Recognition of a phage tail assembly protein by a helical minibinder

The target is a phage tail assembly protein from Bacillales, or possibly one domain of it.

Target sequence: MTENKNIFKLSKSVNFDGKEYTELTLAFGELTGSDILAAEAQYLGTGGQPTVLETSKRFQAITAAKVAKVPVELIYQLSAKDFSKITMQVQNFLLA

Starting binder sequence: SPYSRAISRLRRELRRLRREARENGADEEDFELRANYVHKLLERALQVDPRKARALIAEAERTIQQLRALIAEARLRNALQ

The site comprises the target's last helix, from about Lys85 to the end of the chain, and a neighbouring loop and helix spanning Thr51 to Thr55. The 81-residue binder faces it with helices 2 and 3. All structures and effects on binding described here are computed, not measured. Each mutant is made from, and compared with, the best design so far, called the incumbent.

1. D30I+N36Y+K52L changes binder residues that graze target Lys85, graze target Asn92 and lie against target Val52, respectively. The prediction is a much worse binder. No reliable complex emerges. Exchanging polar side chains for hydrophobic ones may suit these positions poorly, but no single mutation can be blamed.

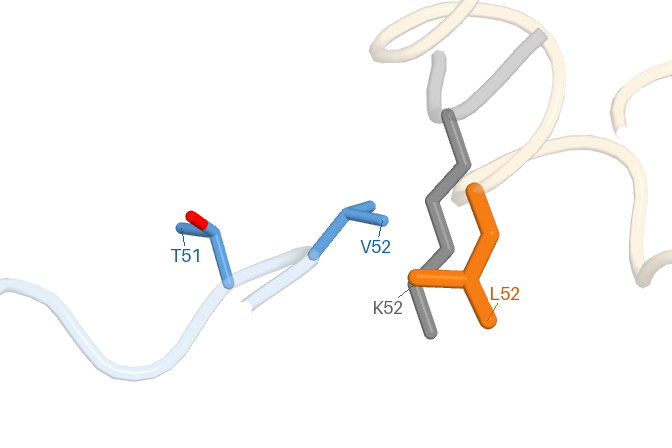
K52L is shown with target Thr51 and Val52; in the close-ups, old side chains are gray, new ones orange and target residues blue. Here and below, any dashes link polar atoms that lie close in one sampled model; the text goes by what most predictions agree on, which may be fewer bonds.

2. R34K+Y37F+L41Y alters binder helix 2. Arg34 and Tyr37 hydrogen-bond to target Ser84 and Gln60, respectively, and both rest on target Met88, while Leu41 brushes target Thr55 and Leu95. If these mutations were made, binding would probably be severely compromised. The binder finds no convincing placement. Lost hydrogen bonds or crowding at position 41 could be responsible.

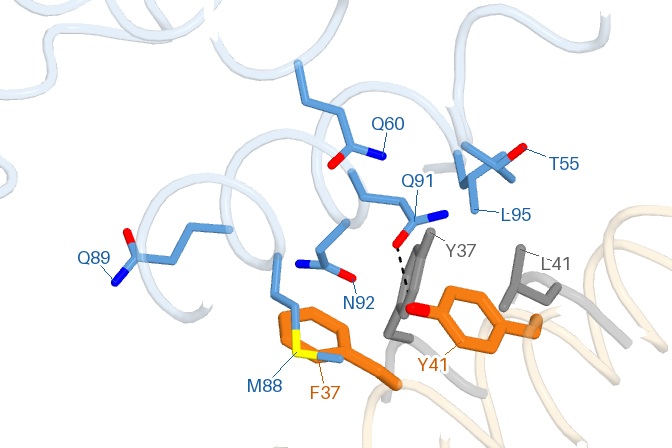
Y37F+L41Y is shown with target residues including Gln60, Met88, Gln91 and Leu95.

3. N36T replaces a helix 2 asparagine that only skims target Asn92. On evaluation, it helps predicted binding. Thr36 sits firmly against Asn92, perhaps because its compact, branched side chain offers a better-fitting surface. This mutant becomes the incumbent.

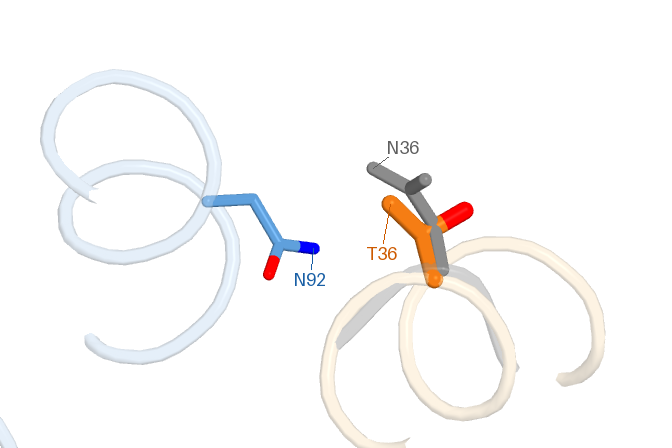
N36T is shown beside target Asn92.

4. L41N+E59D replaces binder Leu41, lightly touching target Thr55 and Leu95, and helix 3's Glu59, which leans on that same threonine. Here predicted binding holds. Asn41 and Tyr37 gain hydrogen bonds to target Gln91, but Asp59 makes only glancing contacts. Tyr37 also loses its bond to target Gln60, and binder Arg44 its salt bridge to target Glu54. Gains and losses seem to cancel, and the incumbent stays.

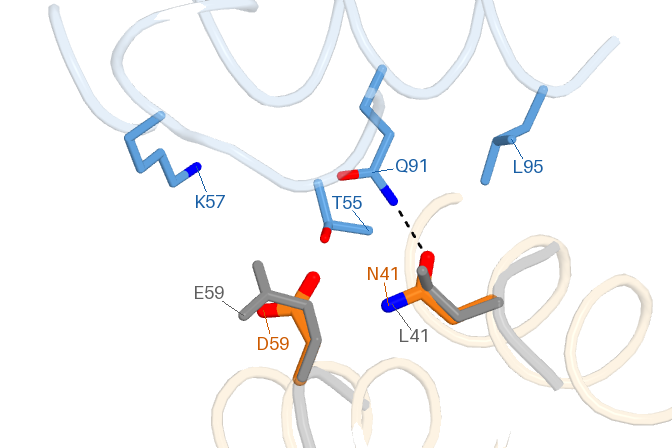
L41N+E59D is shown with target Thr55, Lys57, Gln91 and Leu95.

5. L33T changes a helix 2 leucine that nestles among target Lys85, Met88 and Gln89 and bonds through its backbone to target Asn92. This is probably a much worse binder. Thr33 keeps the backbone hydrogen bond but loses the packing, suggesting that a short, polar side chain cannot cover this patch.

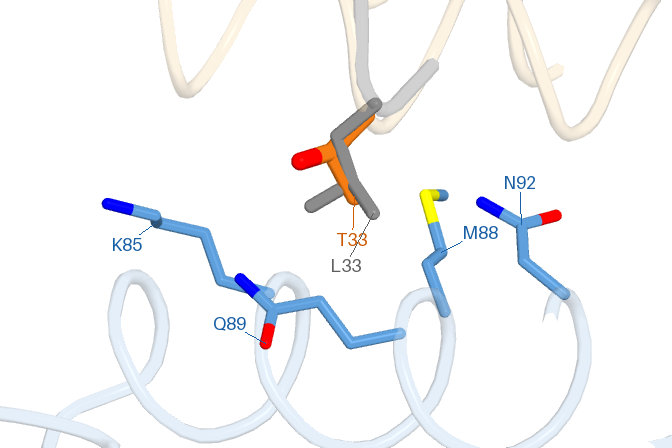
L33T is shown with target Lys85, Met88, Gln89 and Asn92.

6. R34F replaces the binder arginine that bonds to target Ser84 and lies on Met88. Were it made, binding would probably be little affected. Phe34 lies against target Lys85 and Met88. Binder Asp30 gains a salt bridge to Lys85 and binder Gln66 takes over the bond to Ser84, while Glu59 leaves target Thr55. Position 34 apparently needs no charge, but the mutation is not kept.

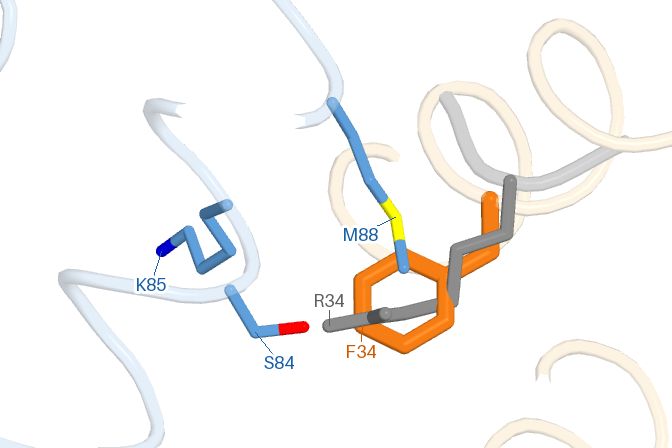
R34F is shown with target Ser84, Lys85 and Met88.

7. E13D shortens a glutamate in binder helix 1 that makes no lasting contact with the target. It neither helps nor hurts predicted binding. Asp13 retains the charge and also stays out of the interface. The incumbent is unchanged.

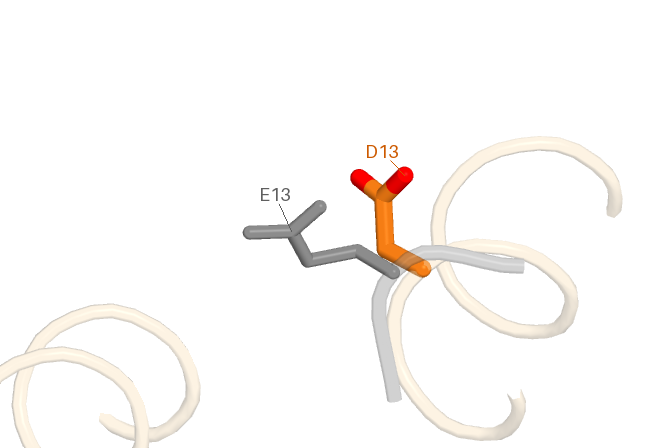
E13D is shown, with no target residue near enough to draw.

8. Y37F removes the hydroxyl through which binder Tyr37 bonds to target Gln60; its ring contacts target Met88, Gln91 and Leu95. In this case predicted binding worsens sharply. Phe37 touches Met88, Gln91 and Asn92, but the Gln60 bond, the Leu95 contact and a backbone bond to Asn92 are gone. In this background, the hydroxyl may help seat the ring.

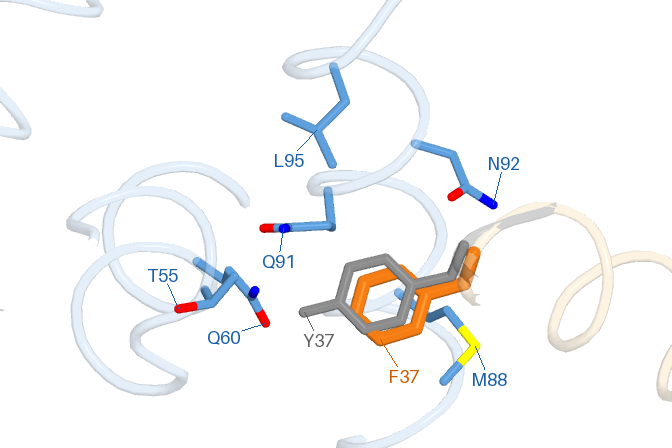
Y37F is shown with target residues including Gln60, Met88, Gln91, Asn92 and Leu95.

9. R51S truncates a helix 3 arginine lying against Thr51 in the target's loop. The result is probably a worse binder. Ser51 makes no persistent contact, presumably because it is too short to reach the loop.

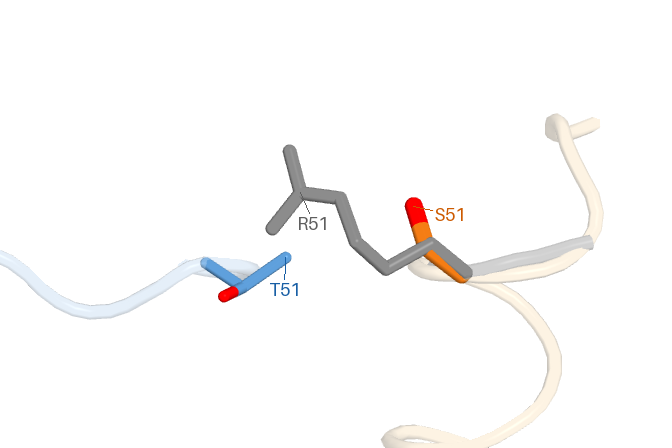
Binder R51S is shown beside target Thr51.

10. A55V enlarges a helix 3 alanine that also touches target Thr51. With this mutation, binding would probably be improved. Val55 contacts both Thr51 and Val52 of the target, so its added methyl groups plausibly fill space against the loop. The mutant becomes the incumbent.

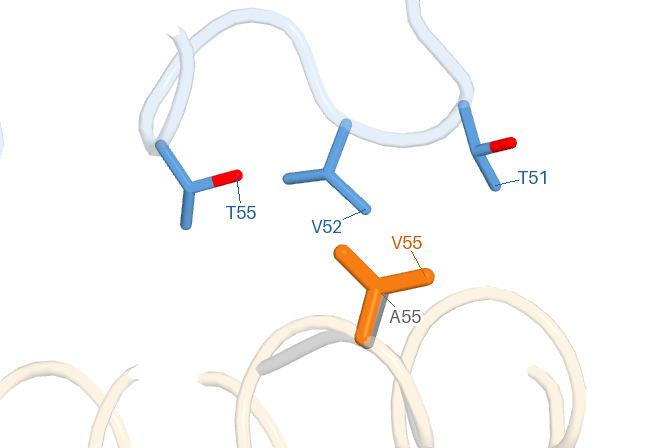
Binder A55V is shown with target Thr51, Val52 and Thr55.

11. Y37F+L41N+E59D combines mutants 4 and 8 on the new incumbent. Binder Tyr37 bonds to target Gln60, Leu41 brushes target Thr55 and Leu95, and Glu59 rests on target Thr55. Together the mutations help predicted binding, and all are kept. Phe37 contacts target Met88 and Gln91 and retains its backbone bond to Asn92, while Asn41 hydrogen-bonds to Gln91. Asp59 only grazes the threonine, and the binder's Arg34 and Leu56 loosen their hold on target Ser84 and Val52. The new polar link may make the hydroxyl dispensable, although Val55 also distinguishes this background from the earlier ones.

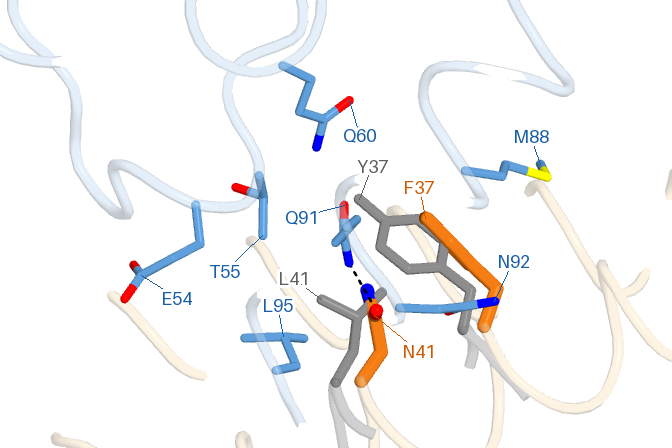
Y37F+L41N is shown with target residues including Gln60, Met88, Gln91, Asn92 and Leu95.

12. R34M+K40N replaces binder Arg34, resting on target Met88, and Lys40, which contacts target Asn92 and Leu95 and bonds to the Asn92 backbone. For this pair, predicted binding improves. Met34 keeps the Met88 contact, whereas Asn40 merely skims the target's C-terminus. Binder Asp59 gains a hydrogen bond to target Gln91, and Arg44 loses its salt bridge to target Glu54. Methionine is a natural partner for Met88, but neither mutation can be credited alone. Both are carried forward.

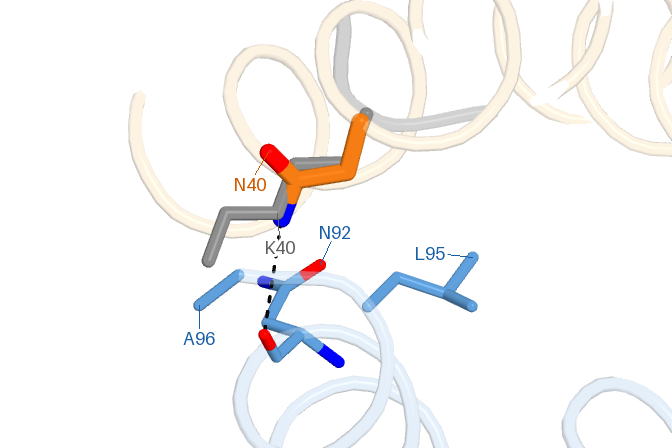
K40N is shown with target Asn92, Leu95 and Ala96.

13. D30W+M34Q+L56T changes binder Asp30, salt-bridged to target Lys85, Met34, against target Met88, and Leu56, lightly touching target Val52, Thr55 and Leu95. This is probably a far poorer binder. No dependable complex is obtained. Removing the charge partner of Lys85 and making two hydrophobic positions polar could each contribute.

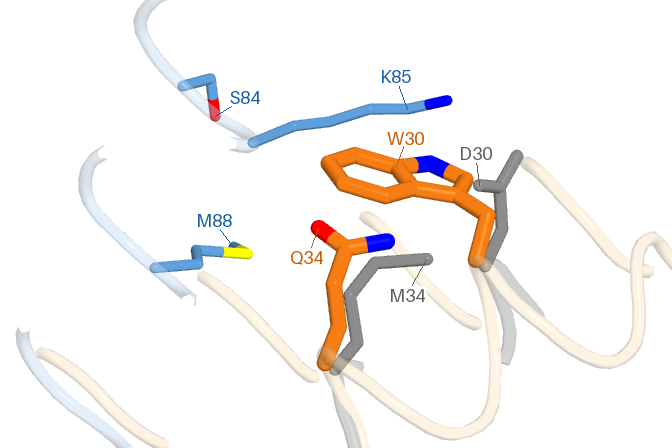
D30W+M34Q, overlaid on the incumbent's pose, is shown with target Ser84, Lys85 and Met88.

14. R51K exchanges the binder arginine against target Thr51 for another long, basic residue. If it were made, binding would probably be about the same. Lys51 preserves the contact that serine lost, suggesting that reach, and possibly charge, matters more than the guanidinium group. The incumbent keeps arginine.

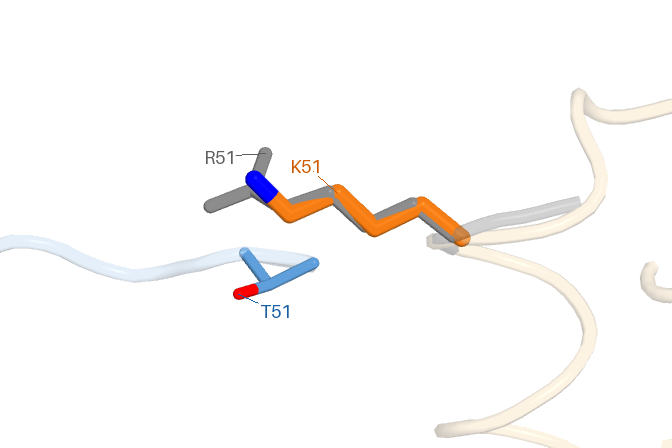
Binder R51K is shown beside target Thr51.

15. F37W+K52M+L56S alters binder Phe37, against target Met88 and Gln91, Lys52, against target Val52, and Leu56, which brushes that valine. The combination badly hurts predicted binding, leaving no credible binding mode. Tryptophan may be too large for position 37, and serine may weaken packing around helix 3, but these effects cannot be separated.

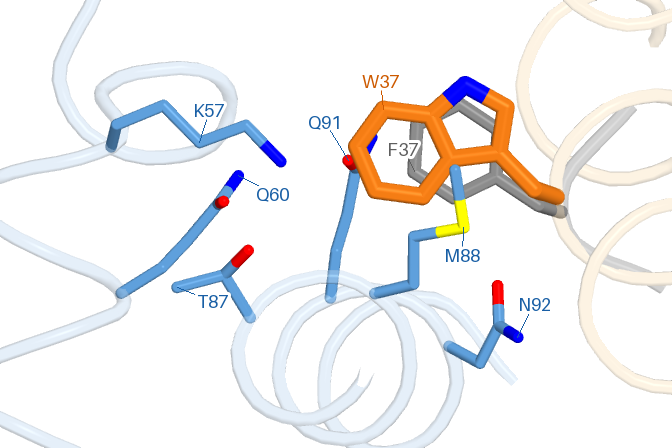
F37W is shown with target residues including Gln60, Thr87, Met88, Gln91 and Asn92.

16. L33I+M34A changes adjacent binder residues that both touch target Met88, with Leu33 also meeting Lys85 and Gln89. Here predicted binding worsens greatly. The new residues keep the same partners, and binder Asp59 loses its bond to target Gln91. These contacts hardly explain so large a drop; altered branching and reduced bulk may give a looser fit.

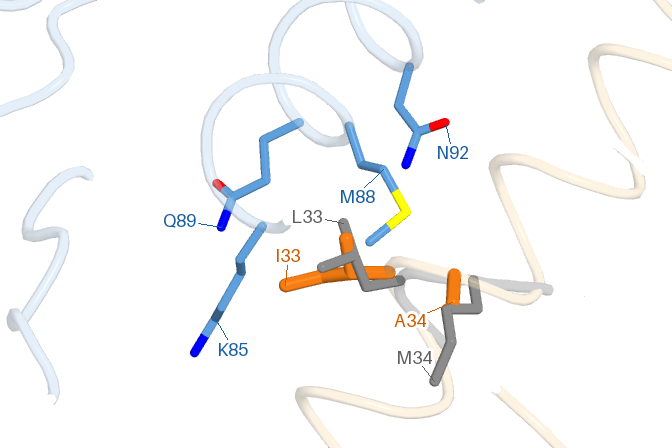
L33I+M34A is shown with target Lys85, Met88, Gln89 and Asn92.

17. D59L+I64V replaces binder Asp59, hydrogen-bonded to target Gln91, and Ile64, which has no regular target contact. The change is probably neutral. Leu59 rests on target Thr55, and Val64 stays clear of the interface. Packing apparently can substitute for the hydrogen bond at position 59. Neither mutation is kept.

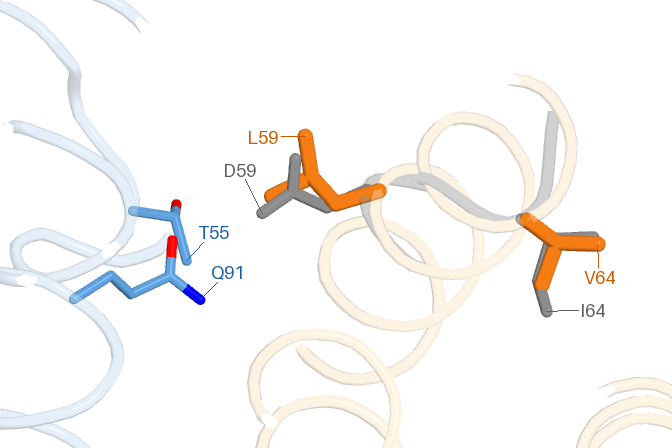
D59L+I64V is shown with target Thr55 and Gln91.

18. N41K+L56I changes binder Asn41, hydrogen-bonded to target Gln91, and Leu56, in light contact with target Val52, Thr55 and Leu95. With both made, binding would probably be heavily compromised. The complex cannot be modelled with confidence. Lysine may fit poorly beside Gln91, though isoleucine's different shape could also be responsible.

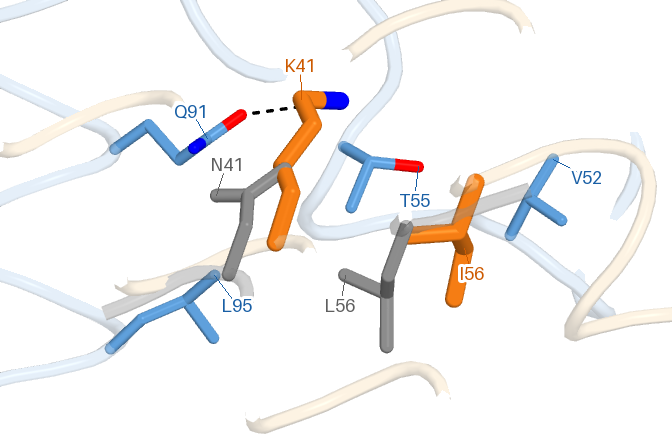
N41K+L56I is shown with target Val52, Thr55, Gln91 and Leu95.

The best design is mutant 12, which carries R34M+N36T+Y37F+K40N+L41N+A55V+E59D. Its interface is modelled with confidence, and it is predicted to bind far better than the starting design.

Final binder sequence: SPYSRAISRLRRELRRLRREARENGADEEDFELMATFVHNNLERALQVDPRKARVLIADAERTIQQLRALIAEARLRNALQ

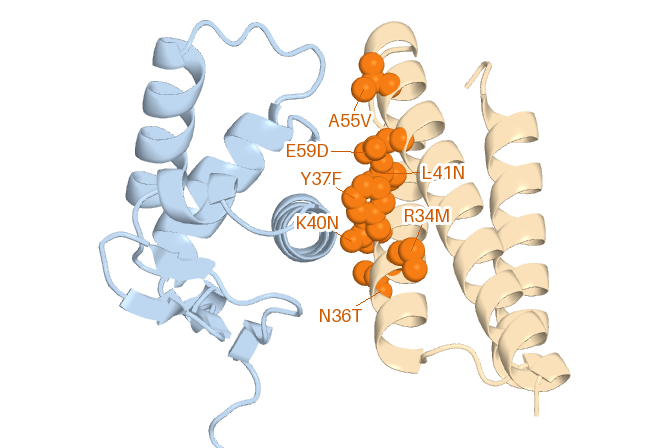
The final complex is shown with the target pale blue, the binder pale orange and the side chains that differ from the start as orange spheres.

The predictions favor a binder that covers target Met88 with hydrophobic side chains and meets the surrounding polar residues with compact partners. On binder helix 2, this means leucine at 33, a sizeable residue such as methionine at 34, and an aromatic ring at 37. Phenylalanine is favored there only alongside Asn41, Asp59 and Val55; in the earlier background, tyrosine is strongly preferred. Thr36 fits against target Asn92 and Asn41 bonds to target Gln91. At the edges, Asp30 pairs with target Lys85 and Arg44 rests on target Leu95.

On binder helix 3, the predictions favor valine at 55 and a long, basic residue at 51, both against the target's loop, where Lys52 also lies. Position 59 accepts either aspartate bonding to target Gln91 or leucine against target Thr55.

The clearest things to avoid are short polar residues at binder positions 33 and 51, and removal of the Tyr37 hydroxyl without supporting changes. Bulky residues at 30, 36 and 41, tryptophan at 37, alanine at 34, and replacements of Lys52 or Leu56 also warrant caution, although they are predicted to fare poorly only in combinations that leave the cause uncertain.